Student: A phenylalanine on one strand of this target, an HTH LytTR-type domain-containing protein from Bacillota, sits between the VH and VL chains of an antibody Fv.

The target is: MLHDGNYFQVAPEEIYYFEAVDNKVFLYLEKEVYETKRKLYELEQIFQGTDFFRASKSCIVNLAKVKSLSPAFNGRFEAFMRNGERVMISRQYVSALKEKLGL

The starting Fv, numbered sequentially along each chain, is: VH: EVQLVESGGGLVQPGRSLRLSCTASGFTFSKYIMDWVRQAPGKGLEWVAEIGPKALGGHTEYAESVKGRFTISRDDSKSIVYLQMNSLRTEDTALYYCTRNGGDVDDDDDFGYFAVWGKGTTVTVSS VL: DIQMTQSPSSVSASVGDRVTITCRASQSVYNELNWYQQKPGKAPKLLIYKSSSLHSGVPSRFSGSGSGTDFTLTISSLQPEDFASYFCQQTYSTPSTFGGGTKVEME

In silico complex, binder last:
Amino acid sequence: MLHDGNYFQVAPEEIYYFEAVDNKVFLYLEKEVYETKRKLYELEQIFQGTDFFRASKSCIVNLAKVKSLSPAFNGRFEAFMRNGERVMISRQYVSALKEKLGL
Amino acid sequence: EVQLVESGGGLVQPGRSLRLSCTASGFTFSKYIMDWVRQAPGKGLEWVAEIGPKALGGHTEYAESVKGRFTISRDDSKSIVYLQMNSLRTEDTALYYCTRNGGDVDDDDDFGYFAVWGKGTTVTVSS
Amino acid sequence: DIQMTQSPSSVSASVGDRVTITCRASQSVYNELNWYQQKPGKAPKLLIYKSSSLHSGVPSRFSGSGSGTDFTLTISSLQPEDFASYFCQQTYSTPSTFGGGTKVEME
């Protein structure tokens, strides 16, 4: 389990995505899930300028762990992660995603 | 009252074109995703095309069976969504419905369901 | 494409019966599953959205449940106006897809 001040026990390169659920924030590795006390907006600031991208109100995704992107229903994008998971990029963040990737 | 009225259907030969229109009233049209859904005689429902609000980039998507032949567009000043259908085939024969995607709440996250339907317009493609 | 398998294809029932209709997705659609009612010669009418949310004006005898791949529409006490066809729809992935339908008819 990840705690504040223990971020560096989990290398950022191992993190696939963060997800907020019921006022808690979880980070997902290839097969494991940990909890962090950081809020998504704090994590967004910590990882500014990296491959971590705010994908929705509740999710930050590591673009380095994305195998492919495809259009999803209602103007969203679906990220197929290298560990087989799927993460939705919500409609309001799609323009920022395209800009970041030069699309 | 919220209302969608489709028009422009008819009988046409294969290879020809038709343009369907859907006139919307009773809601702020420019904020909504609009979809076309068709139903072949005696068959189930098939999603055809979707167009998003221009303010959010105006995305369009198409069913693979119509991609390259059909074009969805919108005129927010007239509250009309269009479906231009080119190179029509007999398998395009169906009742075409216009739908409003999302409910009465004007919220970017209130989508993913077809809350309002028109009565449809019939397209028959036959030699 | 996500295939939606709906069962049964038809059910014969009497007024007052509890009717259960199921819908299975070929892969997870999370909660992005809707239910529609369609009567002959009429447009579909939304009943349930996002798996379990009752659309405005729909009687409370209709309920939806499920997530992931398995979903259920339940009519707790069938009324005469409920004899119709029912369709599920996933809206997670493009293309959006519908189930083949379930016809609820009078016994």
């Amino acid at each position: 389990m990840l705690h504040d001040g223990n971020y560096f026990q989990v290398a950022p390169e191992e993190i696939y995505y963060f997800e907020a659920v019921d006022n808690k924030v979880f980070l997902y590795l290839e097969k494991e899930v940990y909890e962090t006390k950081r809020k998504l907006y704090e994590l967004e600031q910590i990882f500014q300028g990296t491959d971590f991208f705010r994908a929705s109100k509740s999710c930050i995704v590591n673009l380095a762990k994305v195998k492919s992107l495809s259009p999803a229903f209602n103007g969203r994008f679906e990220a197929f992660m290298r560990n087989g998971e799927r993460v939705m990029i919500s409609r309001q963040y799609v323009s920022a995603l395209k800009e970041k990737l030069g699309l | 009252e919220v209302q969608l009225v489709e028009s422009g259907g008819g009988l046409v030969q294969p290879g020809r074109s038709l343009r369907l229109s859907c006139t919307a009233s009773g809601f702020t049209f420019s904020k909504y995703i609009m979809d076309w859904v068709r139903q072949a005689p005696g068959k189930g429902l098939e999603w055809v095309a979707e167009i998003g609000p221009k303010a959010l980039g105006g995305h369009t998507e198409y069913a693979e069976s119509v991609k390259g032949r059909f074009t969805i567009s919108r005129d927010d000043s007239k509250s009309i969504v269009y479906l231009q259908m080119n190179s029509l085939r007999t398998e395009d024969t169906a009742l075409y419905y216009c739908t409003r995607n999302g409910g009465d709440v004007d919220d970017d996250d209130d989508f993913g369901y077809f809350a309002v339907w028109g009565k449809g317009t019939t397209v028959t493609v036959s030699s | 494409d996500i295939q939606m398998t709906q069962s049964p294809s038809s059910v014969s029932a009497s007024v007052g019966d509890r009717v259960t209709i199921t819908c299975r997705a070929s892969q997870s659609v999370y909660n992005e599953l809707n239910w529609y009612q369609q009567k002959p010669g009429k447009a579909p009418k939304l009943l349930i959205y996002k798996s379990s949310s009752l659309h405005s004006g729909v009687p409370s005898r209709f309920s939806g449940s499920g997530s992931g791949t398995d979903f259920t529409l339940t009519i707790s006490s069938l009324q005469p106006e409920d004899f119709a066809s029912y369709f599920c729809q996933q809206t997670y992935s493009t293309p959006s897809t519908f189930g083949g339908g379930t016809k609820v008819e009078m016994e």

What surrounds that ring?

Tutor: Target F73 rests against VH W47, E50 and F114 and VL T91, T94 and S96. All structures and binding outcomes here are computed predictions, not measurements.

Student: Where does VH D109W land relative to the parent sequence, the best design so far?

Tutor: Far below it in predicted binding. This CDR-H3 aspartate forms a salt bridge with target K57, and with tryptophan no reliable pose emerges. Lost charge or added bulk could be responsible.

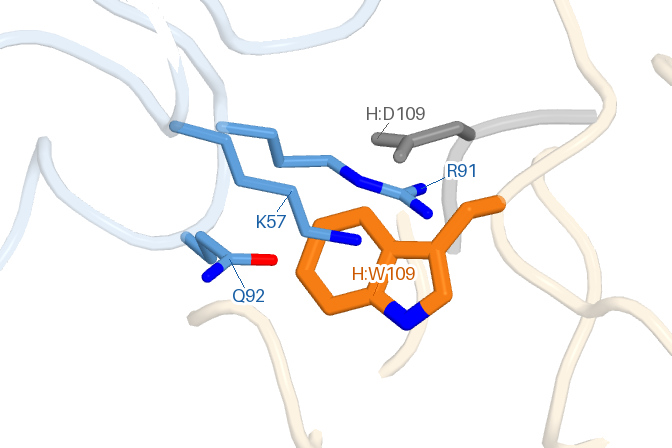
VH D109W laid onto the parent pose, with the old side chain gray, the new one orange, and target K57, R91 and Q92 blue. Each close-up shows one of several predicted models, with close polar atoms joined by dashes; only those that persist from model to model count as bonds in the text.

Student: Does binding survive VL Y92F intact?

Tutor: No, it is predicted to weaken. The CDR-L3 tyrosine lies against target E78 and M88 and hydrogen-bonds to E78, while its backbone bonds to R76. The new pose is uncertain, but phenylalanine lacks only the hydroxyl, suggesting that the E78 bond matters.

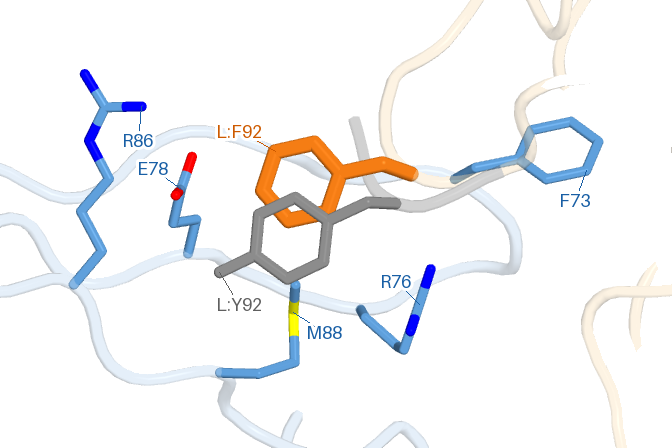
VL Y92F with target F73, R76, E78, R86 and M88.

Student: What is expected of VL E32D?

Tutor: Decline. This CDR-L1 glutamate makes a salt bridge with target R76. Aspartate keeps the charge but is one carbon shorter and may not reach, though there is no dependable structure to confirm that.

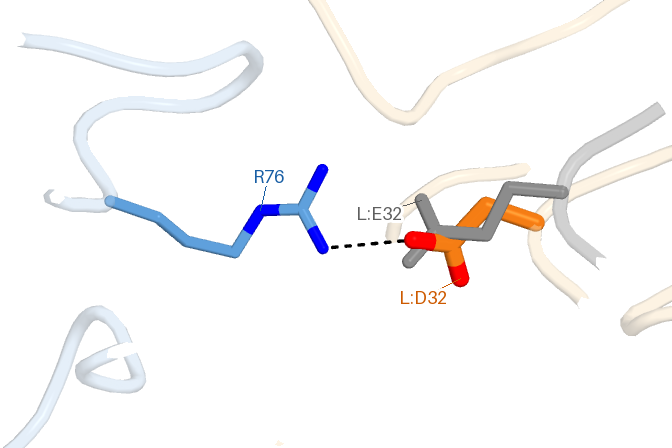
VL E32D with target R76.

Student: How does VH H59T compare with the parent sequence?

Tutor: On par in the predictions, so it is not kept. The CDR-H2 histidine touches target N74 and G75 and bonds to the G75 backbone, whereas threonine makes no lasting contact. The VH D109 salt bridge also disappears, but new contacts, including VH L56 with target Q92 and VH D108 with target K57 and S90, may compensate.

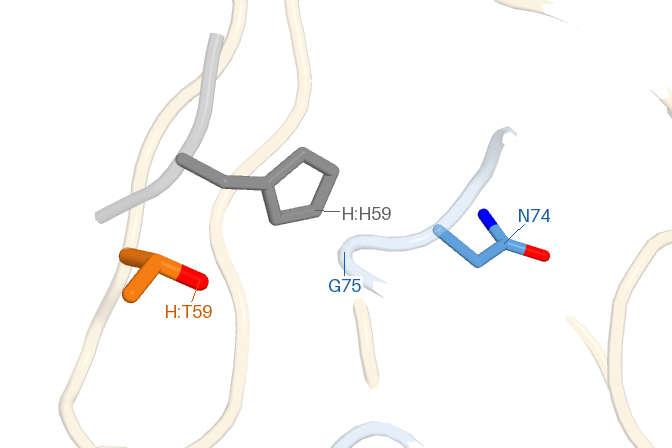
VH H59T with target N74 and G75.

Student: Does binding hold with VL S96Y?

Tutor: No, predicted binding weakens sharply. This small CDR-L3 serine sits against target F73. The tyrosine design cannot be placed with confidence, plausibly because its ring crowds the space F73 needs.

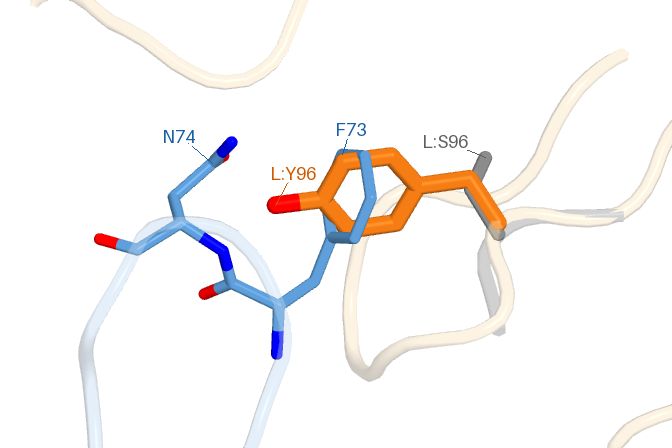
VL S96Y laid onto the parent pose, with target F73 and N74.

Student: Which word describes the predicted effect of VH F114S?

Tutor: Decline. The CDR-H3 phenylalanine meets target F73, and with serine the pose is unresolved. Removing the ring probably strips a hydrophobic wall from the pocket.

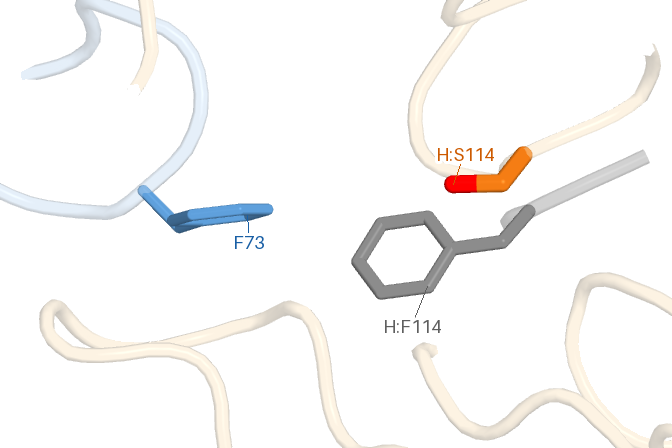
VH F114S with target F73.

Student: Where does VL Q27Y land?

Tutor: About level with the parent sequence in computed binding. The CDR-L1 glutamine only grazes target R86, while tyrosine leans on it and hydrogen-bonds to it. The extra contacts bring no clear benefit, so glutamine stays.

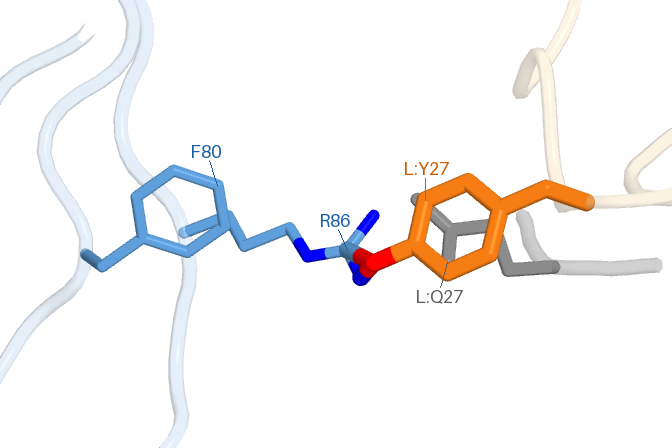
VL Q27Y with target F80 and R86.

Student: Is binding intact after VL T94P?

Tutor: No, it is expected to weaken. The CDR-L3 threonine touches target F73 and hydrogen-bonds to the backbone of A72 and F73. Proline gives no trustworthy pose. It cannot donate hydrogen bonds and it constrains the loop, and either could hurt.

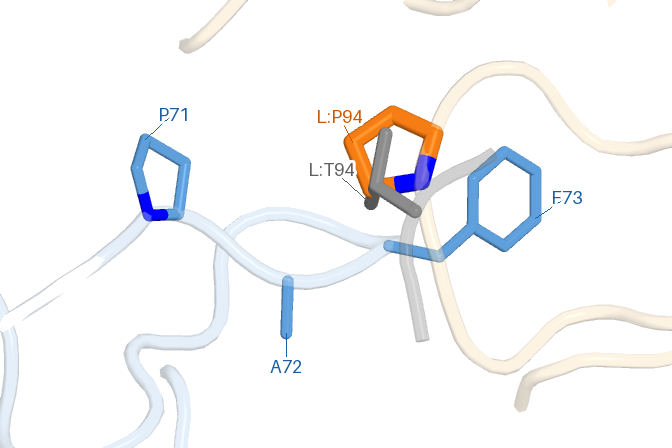
VL T94P with target P71, A72 and F73.

Student: What is the modelled consequence of VL Y30F?

Tutor: None. The CDR-L1 tyrosine just brushes target R86, and phenylalanine has no consistent contact, so the hydroxyl seems to contribute little. The starting design remains the parent sequence.

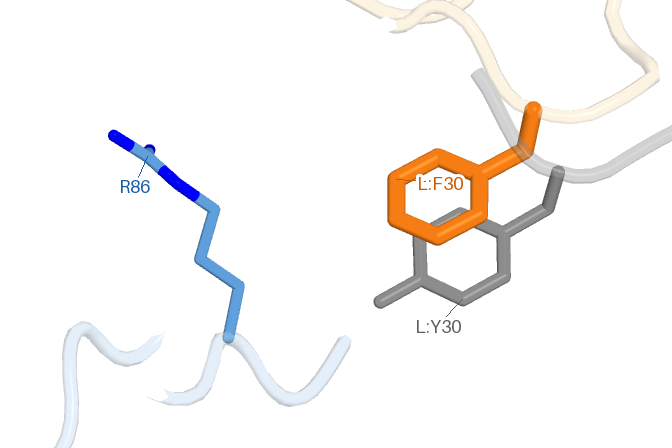
VL Y30F with target R86.

Student: Where does VH D107S stand against it?

Tutor: Far above it in predicted binding, and this becomes the parent sequence. The CDR-H3 aspartate has no stable target contact, and serine hardly reaches R91, so local contacts don't explain the gain. Elsewhere, VH N101 now bonds to target N74, the VH D104 backbone bonds to target R91, and VH E61 meets target P71, while VH I33 and E50 lose some contacts. Perhaps removing one charge from a run of aspartates lets the loop settle differently.

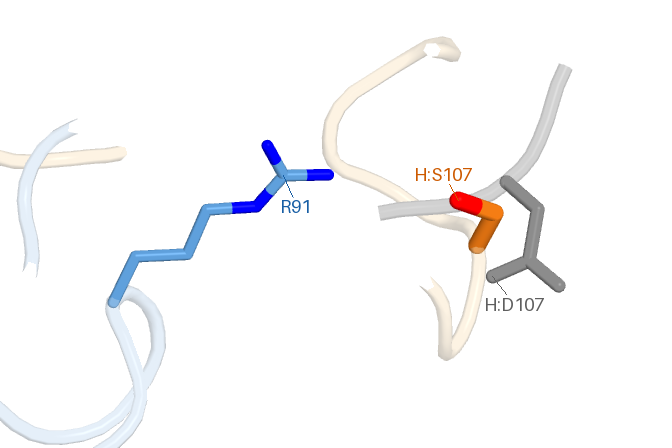
VH D107S with target R91.

Student: Does binding survive VL S93G?

Tutor: Yes, and it is predicted to improve, so this replacement joins VH D107S in the parent sequence. Both serine and glycine only skim target F73. Next door in CDR-L3, however, VL T94 trades its hydrogen bonds for packing across target P71, A72 and F73. Glycine's backbone freedom may allow that shift.

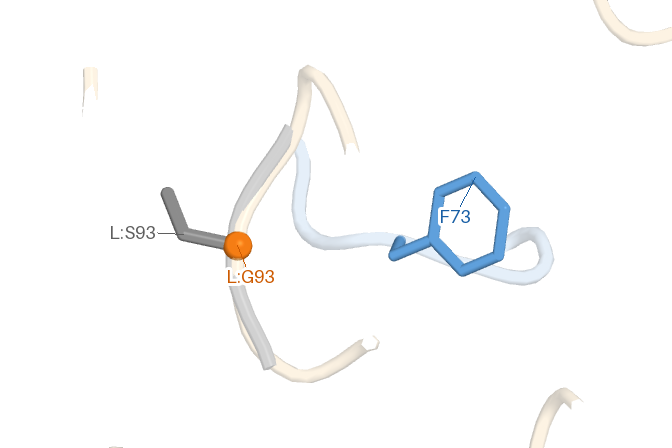
VL S93G with target F73.

Student: What is the prediction for VH D108Y?

Tutor: Decline, and a large one. In the current parent sequence, this CDR-H3 aspartate lies against target K57 and forms a salt bridge with it. Tyrosine makes only a backbone bond to target R91, and the bonds from VH N101 and D104 vanish, although other contacts appear. A bulky neutral ring probably both forfeits the charge pair and displaces the loop.

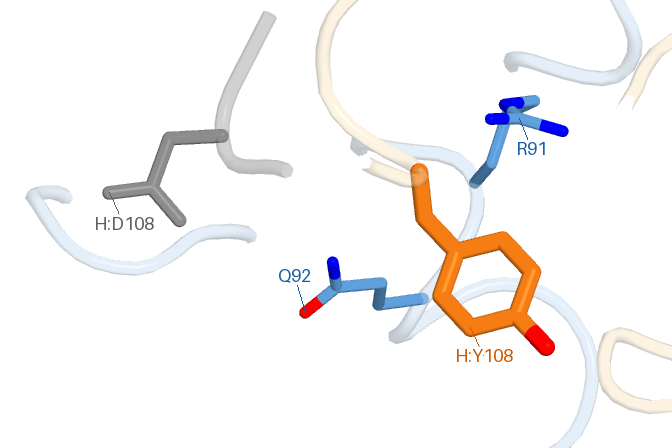
VH D108Y, with the parent binder laid onto the new pose, and target R91 and Q92.

Student: Where does VH F111H land relative to the parent sequence?

Tutor: On par, as modelled, and it is not carried forward. Either residue at this CDR-H3 position bonds to target N74 through its backbone, which may be why the change of ring matters little.

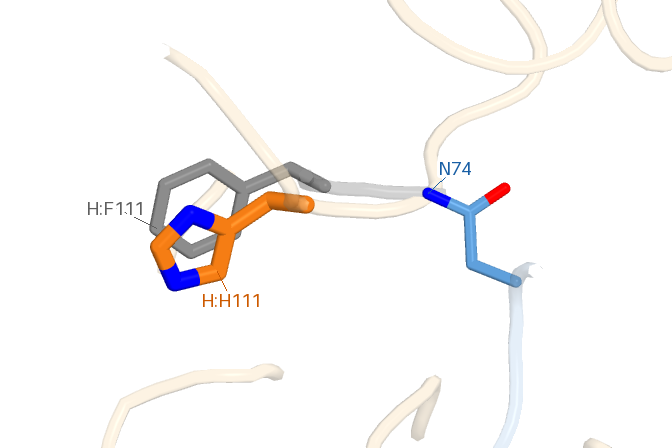
VH F111H with target N74.

Student: Does binding come through VH D108E intact?

Tutor: Yes, it is predicted to be intact, and the parent sequence stays as it is. Glutamate preserves both the packing and the salt bridge with target K57. Set beside tyrosine, this suggests that charge matters more here than exact length.

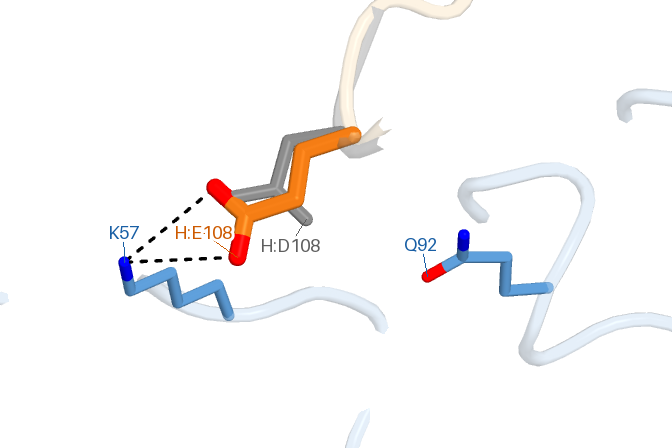
VH D108E with target K57 and Q92.

Student: Describe the computed effect of VH D110Y.

Tutor: Decline, and a steep one. This CDR-H3 aspartate nestles among target R76, S90 and R91. It hydrogen-bonds to S90 and the R91 backbone, forms a salt bridge with R91, and bonds to N74 through its own backbone. Tyrosine contacts only R76, so the network appears to depend on a compact carboxylate.

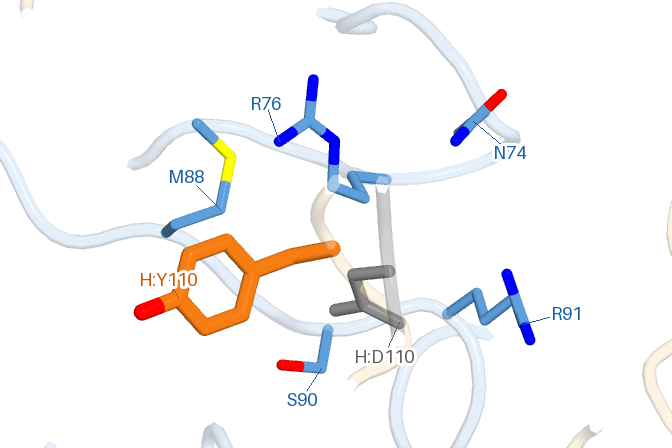
VH D110Y with target N74, R76, M88, S90 and R91.

Student: How does VH D109H compare with the parent sequence?

Tutor: Its predicted binding is far below. The aspartate now makes just a backbone bond to target R91, and histidine yields no convincing pose, so the contacts leave the size of the loss unexplained. Since tryptophan also fares badly here, the loop may need a small or acidic residue near this basic surface.

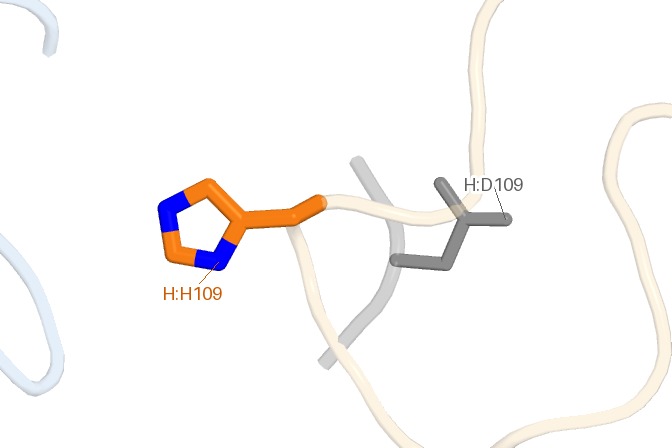
VH D109H, with no target residue close enough to be drawn.

Student: Which design is best overall?

Tutor: The one combining VH D107S and VL S93G. It is predicted to bind far better than the starting design, with moderate confidence in the modelled interface.

Its sequence is: VH: EVQLVESGGGLVQPGRSLRLSCTASGFTFSKYIMDWVRQAPGKGLEWVAEIGPKALGGHTEYAESVKGRFTISRDDSKSIVYLQMNSLRTEDTALYYCTRNGGDVDSDDDFGYFAVWGKGTTVTVSS VL: DIQMTQSPSSVSASVGDRVTITCRASQSVYNELNWYQQKPGKAPKLLIYKSSSLHSGVPSRFSGSGSGTDFTLTISSLQPEDFASYFCQQTYGTPSTFGGGTKVEME

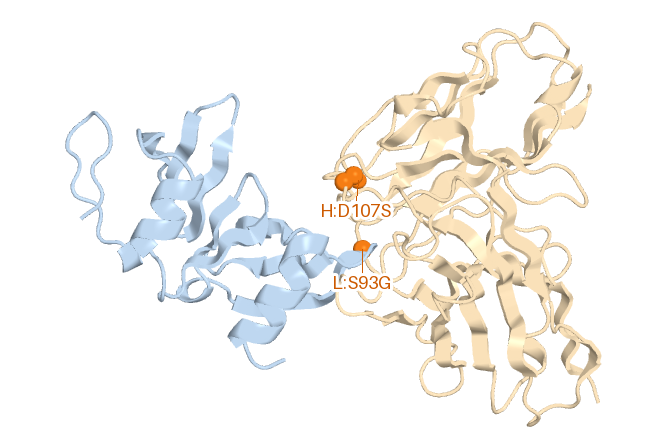
The whole final complex, with the target pale blue, the binder pale orange, and VH D107S and VL S93G marked by orange spheres.

Student: So what does this target want from a binder?

Tutor: The predictions favor a pocket for target F73 with aromatic walls at VH W47 and F114, a small residue at VL 96, and VL T91 and T94 alongside. Nearby, they favor glutamate at VL 32 for target R76 and tyrosine at VL 92 for target E78.

For the target's basic K57 and R91, they favor an acidic CDR-H3, with aspartate or glutamate at VH 108 and aspartate at VH 109 and 110. Placement of that charge matters, since serine does better than aspartate at VH 107. That serine and the glycine at VL 93 seem to help by letting their neighbors fit.

The predictions argue against aromatic rings at VH 108 to 110 or VL 96, proline at VL 94, shortening VL E32, and removing the VH F114 ring or the VL Y92 hydroxyl.